Substitutions in a nanobody designed against SdhE

The target is the FAD assembly factor SdhE from Alphaproteobacteria.

Target sequence: MNDEITNLKKIIRYRSLYSGTKETDIIYKRIIIDKLDNLNKEELLLLSSLFNEISDNVIFNFLTKKSKPSIKYQDLINKLINET

Starting nanobody, numbered sequentially along the chain: DVQLVESGGGLVQPGGSLRLSCAASGRTFSYLPMGWFRQAPGKAREFVVAIKLSGTTYDAVSLEGRFTISRDNAKNTVYLQINSLRPEDTAVYYCASGVIYPTRDGSEAFYWLYWGQGTLVTVSS

Here is the predicted structure of the unmutated complex.
């Protein structure tokens, strides 16, 4: 069992469940939480960086295709959106 | 994975200065916070200073601002500048990296995942 990956998933899951708005919580569950087990360690680290650097409303716009993420997050966001 | 290699340790006199370097390998350096810890003989490892990607720094209050962290993303390197060295600063200094997450009280916490092997700083008595 890789405790590092397990802990990263716990951190991300906790952050995703309590975003502060109902609309964001729904999108975070469908797009992020339900797909955590499909992400490798590098992707989990990058997702943690996304949550720490970018506000929830901006992330929501990325996930609903209302705005374009920066290059460093594009592949991660595309993977999350396209695996629905 | 990230590998961290510290360098720059050595013997210095009290009142002197020393600059430690931490070279990071791996593609995730530009995404992760970096920090420095130290461990004196017979003591627990203690937090010294950390820096976020944004450039925001966090330092241990007890160290009186004598320890400054900086990062050079072009070289994948983080630095620790130690000024006004004292014999109690003698320790093995470790570079670390990990993730930051918000806590419920609105502050931030670190989960340190990656550690270097350490570099010894000795301040003569």
């Amino acid at each position: 069992m890789n405790d590092e990956i397990t802990n990263l998933k716990k951190i991300i899951r906790y952050r995703s469940l309590y975003s502060g708005t109902k609309e964001t919580d729904i999108i975070y569950k469908r797009i992020i939480i339900d797909k955590l087990d499909n992400l490798n360690k590098e992707e989990l680290l990058l997702l943690s960086s996304l949550f720490n650097e970018i506000s929830d409303n901006v992330i929501f716009n990325f996930l609903t295709k209302k705005s374009k993420p920066s290059i460093k997050y594009q592949d991660l966001i595309n993977k999350l959106i396209n695996e629905t | 994975d990230v590998q961290l290699v510290e360098s720059g340790g050595g013997l210095v006199q009290p009142g002197g200065s020393l600059r430690l370097s931490c070279a990071a390998s791996g593609r995730t350096f530009s995404y992760l916070p970096m920090g420095w810890f130290r461990q004196a003989p017979g003591k627990a490892r203690e937090f010294v200073v950390a820096i976020k990607l944004s450039g925001t720094t966090y330092d241990a209050v007890s160290l009186e601002g004598r320890f400054t962290i900086s990062r050079d993303n072009a070289k994948n390197t983080v630095y620790l500048q130690i000024n006004s060295l004292r014999p109690e600063d003698t320790a093995v200094y470790y570079c670390a990296s990990g993730v930051i997450y918000p806590t419920r009280d609105g502050s931030e916490a670190f989960y340190w995942l990656y550690w270097g092997q350490g570099t010894l700083v000795t301040v003569s008595s």

Every structure and binding outcome here is a prediction from a modeled interface, not a measurement.

Q: The nanobody's S30, in CDR1, grazes the target's K72, while I100 and Y101, in CDR3, rest against the target's N52 and I11. What happens with S30D, I100T and Y101M together?

A: The mutant ranks lower, and the starting sequence remains the working design. Its position on the target is uncertain, and the loss cannot be assigned to any one substitution.

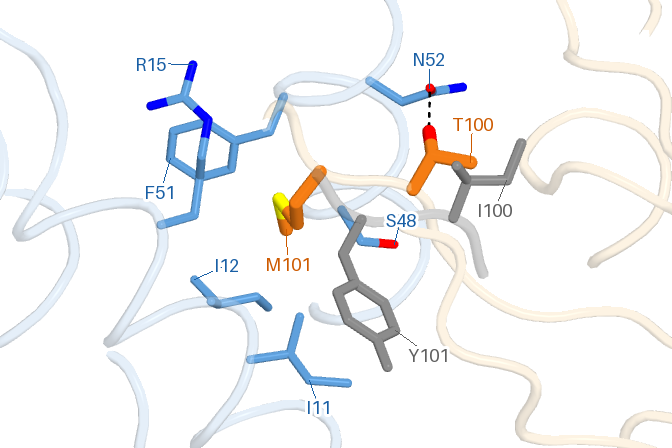
Y101M and I100T near target residues I11, R15 and N52, with old side chains in gray, new ones in orange and the target's residues in blue. Here and below, any dashes link polar atoms that lie close in one sampled model; the text goes by what most predictions agree on, which may be fewer bonds.

Q: V99, in CDR3, sits against the target's L8 and S48. What does V99I do?

A: Computed binding goes down, and valine stays. No reliable placement emerges. The extra methyl group may be awkward to fit in this version of the nanobody.

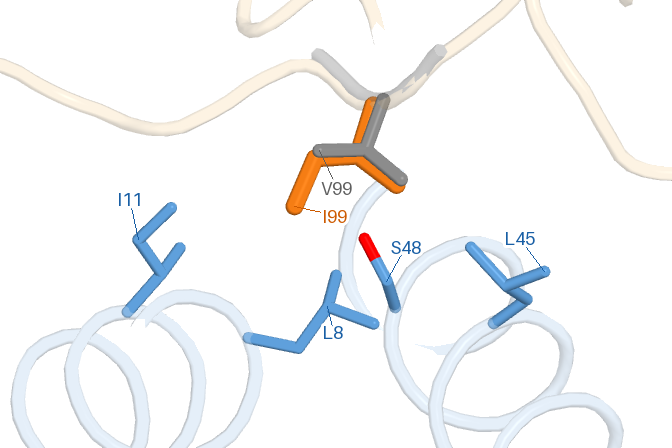
V99I with target residues L8, I11 and S48.

Q: Y111, in CDR3, hydrogen-bonds to the target's N7 and lies against N7 and I11. How does Y111F fare?

A: It ranks lower and is dropped, with no clear binding arrangement. Phenylalanine keeps the ring but lacks the hydroxyl, which suggests that the bond to N7 matters.

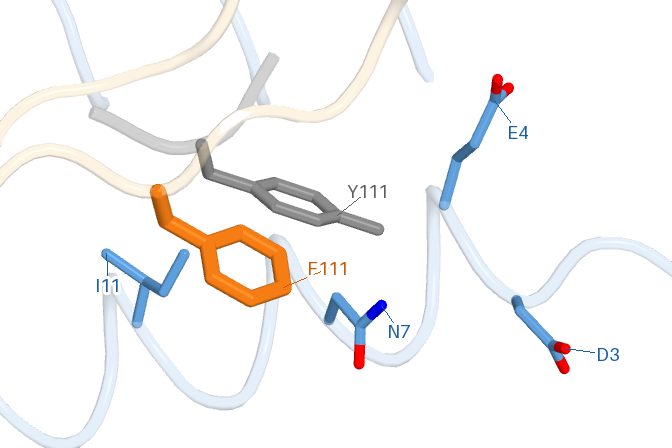
Y111F with target residues N7 and I11.

Q: P33, in CDR1, makes no consistent contact with the target. What comes of P33A?

A: Computed binding goes up, and this mutant becomes the working design. A33 makes no steady contact either, but the interface shifts. The nanobody's T28, L53 and P102 gain contacts with the target's L45, S49 and Y14, respectively. Y31 loses its backbone hydrogen bond to the target's S49, and L113 and Y114 part from the target's L8 and L45. Removing proline's backbone constraint may let the loops settle differently.

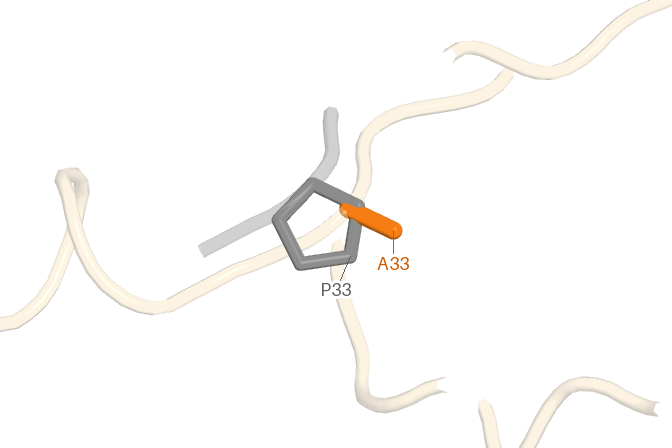
P33A, with no target residue close enough to draw.

Q: Y31, in CDR1, covers the target's L45, L46 and K72. In CDR3, I100 brushes the target's S48 and N52, and Y114 hydrogen-bonds to its K41. What about Y31K, I100L and Y114R?

A: This mutant ranks far lower and is set aside. Its placement is unresolved. Putting positive charges near two target lysines could be costly, though no substitution is isolated here.

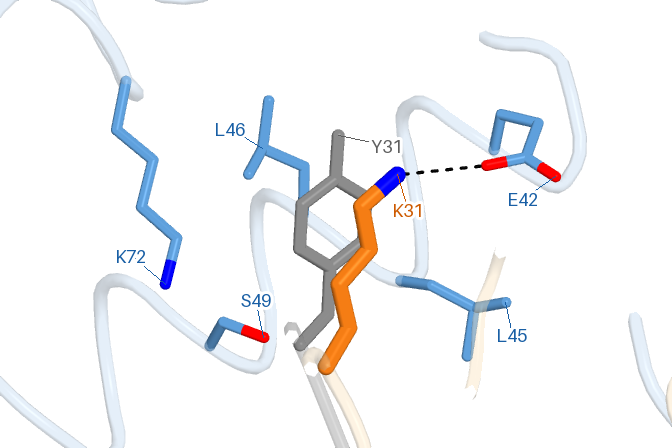
Y31K with target residues L45, L46 and K72.

Q: Y58, in CDR2, has no lasting contact with the target. Does Y58D change anything?

A: Computed binding stays about level, and the working design keeps its tyrosine. D58 also makes no steady contact, which probably explains why such a different side chain is tolerated.

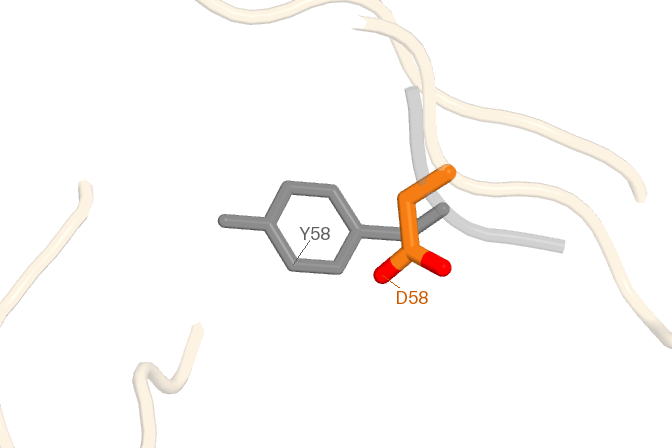
Y58D, with no target residue near enough to show.

Q: The backbone of S30 hydrogen-bonds to the target's K72, Y101 meets the target's I11, and T103, in CDR3, skims its Y14. How do S30A, Y101F and T103I do together?

A: Computed binding falls sharply, so none is kept. The model finds no convincing fit. Each substitution removes a hydroxyl, but the earlier contacts do not reveal which loss matters.

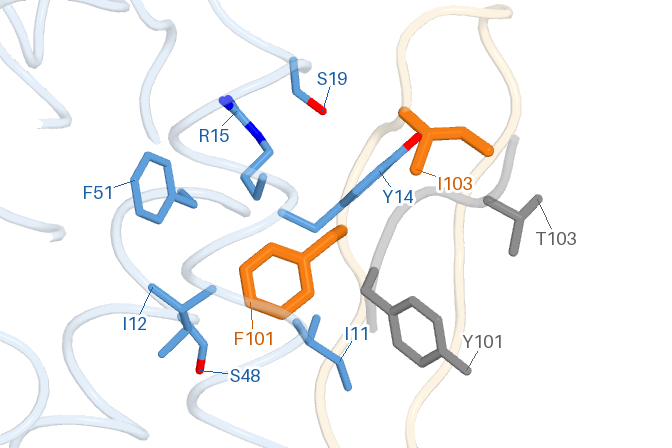
Y101F and T103I with target residues I11, Y14 and R15.

Q: With A33 in place, V99 still touches the target's L8 and S48. What does V99I do in this setting?

A: The rank is essentially unchanged, and valine is retained. I99 keeps both contacts and also reaches the target's I11, without a net benefit. Since the same substitution ranked lower before, room for it seems to depend on the surrounding loops.

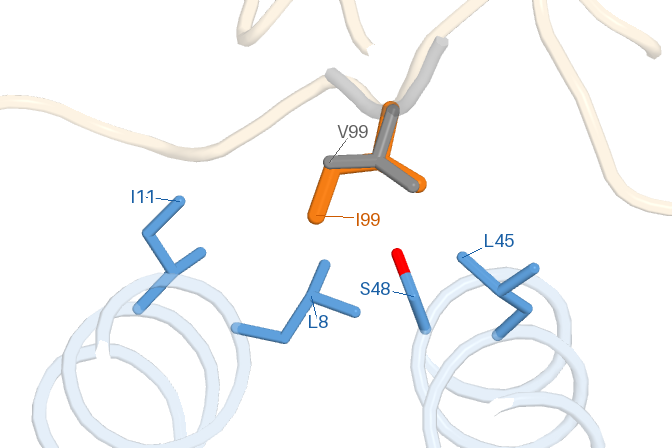
V99I with target residues L8, I11, L45 and S48.

Q: L32, in CDR1, leans on the target's L45. What is the effect of L32W?

A: The mutant ranks much lower and is discarded. It cannot be placed with confidence. Tryptophan is hydrophobic too, but its double ring may be too bulky for this spot.

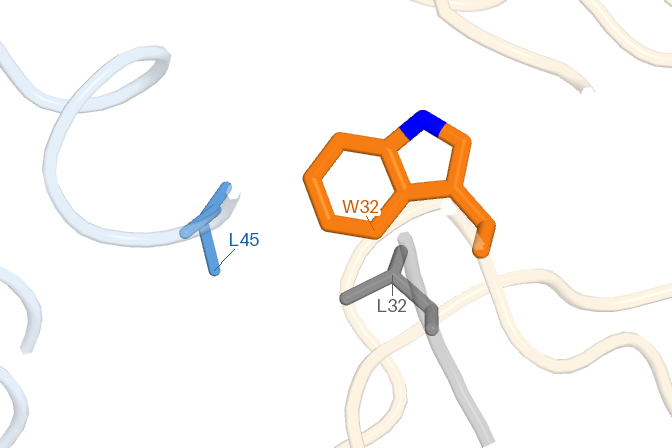
L32W beside target residue L45.

Q: In CDR3, I100 lightly touches the target's S48 and N52, P102 lies against its Y14 and R15, and L113 meets its E4. What follows from I100E, P102R and L113G?

A: Computed binding goes down steeply, and the working design stands. No dependable arrangement is found. Arginine could repel the target's R15, and glycine removes a contacting side chain, but their effects cannot be separated from that of I100E.

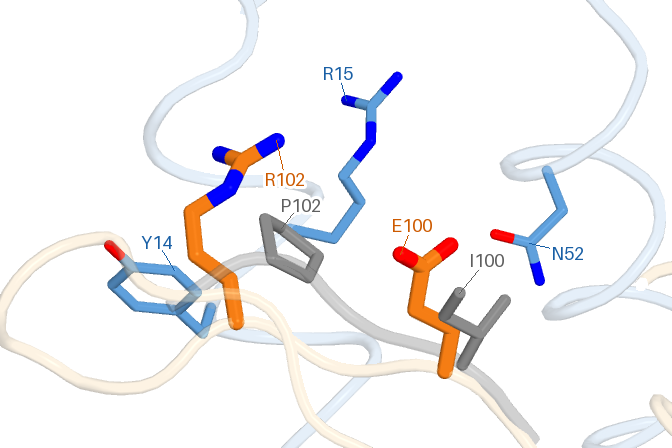
P102R and I100E, laid onto the earlier design's pose, with target residues Y14, R15 and N52.

Q: Y111 now touches the target's L8 as well as N7 and I11, and still hydrogen-bonds to N7. How does Y111F do on the A33 background?

A: It ranks far lower, so tyrosine stays. The placement is again uncertain, and the missing hydroxyl is again the likely cause.

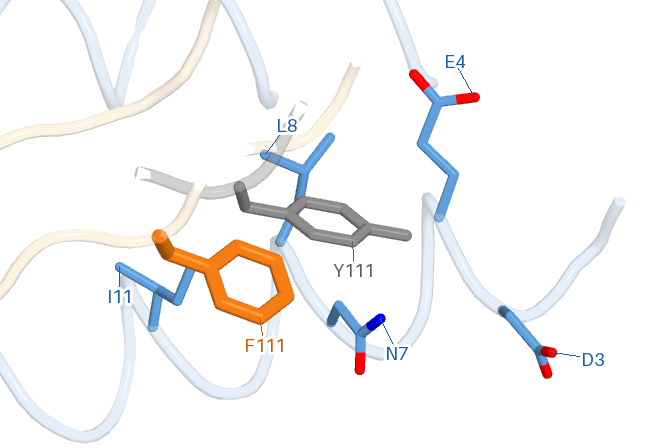
Y111F with target residues N7, L8 and I11.

Q: I100 only grazes the target's S48 and N52, while Y58 and CDR3's E108 have no steady target contacts. What happens with Y58D, I100V and E108D?

A: The mutant ranks higher, and all three substitutions enter the working design. V100 makes the same faint contacts, neither aspartate engages the target, and P102 loses touch with the target's Y14. These contacts do not explain the gain. Y58D was about neutral alone, but the contributions within this combination are unknown.

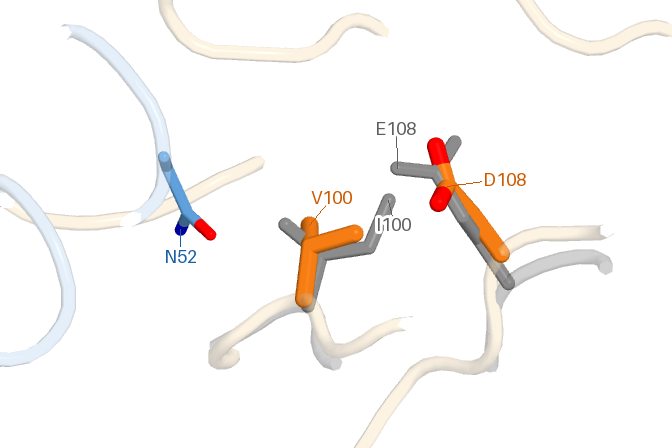
I100V and E108D with target residue N52.

Q: In this working design, Y111 hydrogen-bonds to the target's N7 and rests on N7 and I11. What does Y111S do?

A: Computed binding goes down, and serine is not adopted. S111 keeps a hydrogen bond to N7 but loses the ring's contacts. Elsewhere, the nanobody's R104 loses a backbone hydrogen bond to the target's Y14, and L113 leaves the target's E4. A hydroxyl alone appears insufficient.

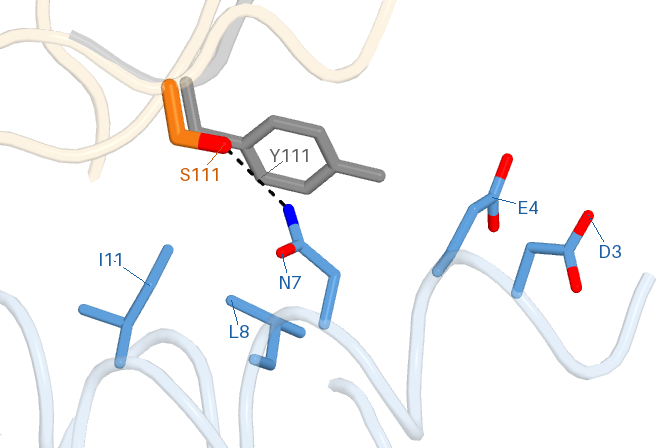
Y111S with target residues E4, N7 and I11.

Q: And what of Y111H, at that same contact with the target's N7 and I11?

A: The histidine mutant ranks lower, leaving tyrosine in place. H111 lies against both residues but makes no hydrogen bond to N7. Taken with phenylalanine and serine, this suggests that the site needs both ring and hydroxyl.

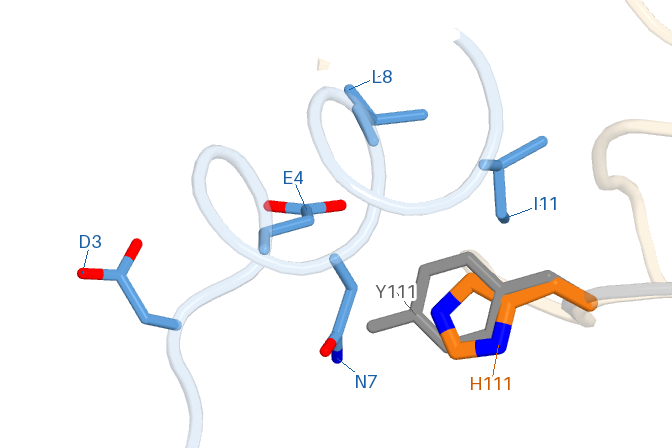
Y111H with target residues N7 and I11.

Q: Y114 hydrogen-bonds to the target's K41. How does Y114D turn out?

A: Computed binding drops a long way, and the substitution is left behind. Rather than pairing with K41, D114 sits close to the target's E4, where like charges probably repel. The nanobody's L32 regains contact with the target's L45, while R104 loses its backbone bond to the target's Y14.

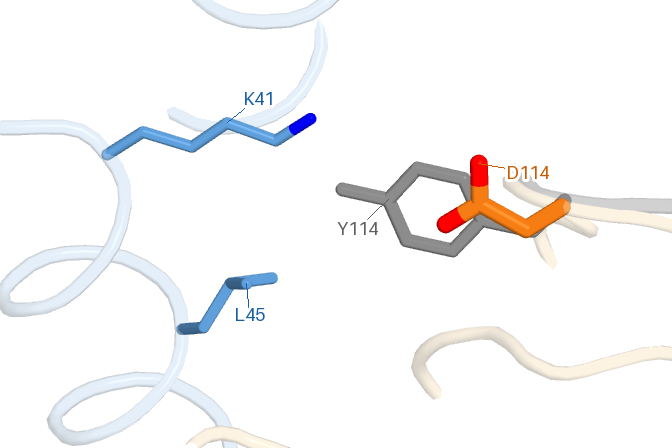
Y114D with target residues K41 and L45.

Q: M34, in CDR1, makes no steady contact with the target. What results from M34T?

A: It ranks higher and becomes the working design. T34 has no steady contact either, but V100 gains a backbone hydrogen bond to the target's N52. The nanobody's D1 loses its salt bridge to the target's K41, and R104 its backbone bond to the target's Y14. The benefit is probably indirect, perhaps because a smaller, branched side chain changes how the loops are supported.

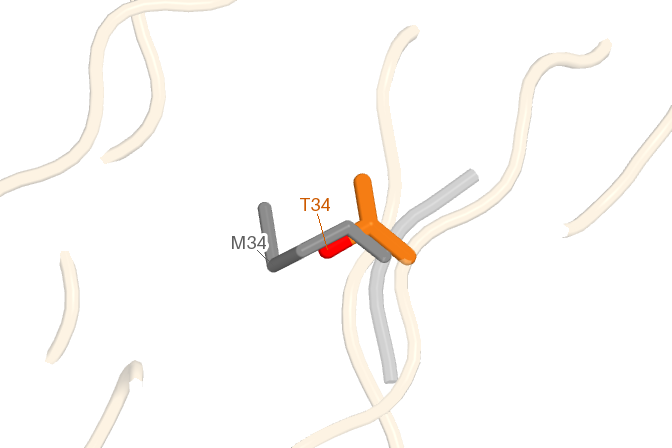
M34T, with no target residue within drawing distance.

The best design overall carries P33A, M34T, Y58D, I100V and E108D. It ranks far higher than the start, and its predicted interface is moderately confident.

Final sequence: DVQLVESGGGLVQPGGSLRLSCAASGRTFSYLATGWFRQAPGKAREFVVAIKLSGTTDDAVSLEGRFTISRDNAKNTVYLQINSLRPEDTAVYYCASGVVYPTRDGSDAFYWLYWGQGTLVTVSS

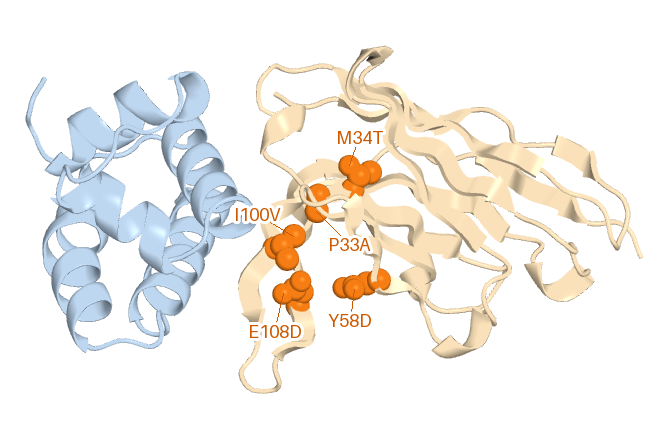
The whole final complex, with the target in pale blue, the nanobody in pale orange and side chains that differ from the start as orange spheres.

The predictions favor a binder that covers the hydrophobic patches on SdhE's helices and satisfies the polar residues beside them. The clearest preference is tyrosine at nanobody position 111, with its ring against the target's L8 and I11 and a hydrogen bond to N7. Elsewhere in CDR3, a compact valine at 99 suffices for the target's L8 and S48, V100 offers its backbone to N52, and Y101 and P102 cover the target's I11, Y14 and R15. L113 meets the target's E4, and Y114 supplies an uncharged hydrogen-bonding partner for its K41.

In CDR1, R27 pairs its positive charge with the target's E42, while T28 and the aromatic Y31 cover the target's L45 and, in Y31's case, L46 and K72. CDR2's L53 rests on the target's S49 and E53. Several of these positions were never varied alone, so their side chains are suggested by contacts rather than shown to be required.

The predictions also favor alanine at nanobody position 33 and threonine at 34, which appear to help without steadily touching the target. They argue against tryptophan at 32, aspartate at 114, and giving up either the ring or the hydroxyl at 111.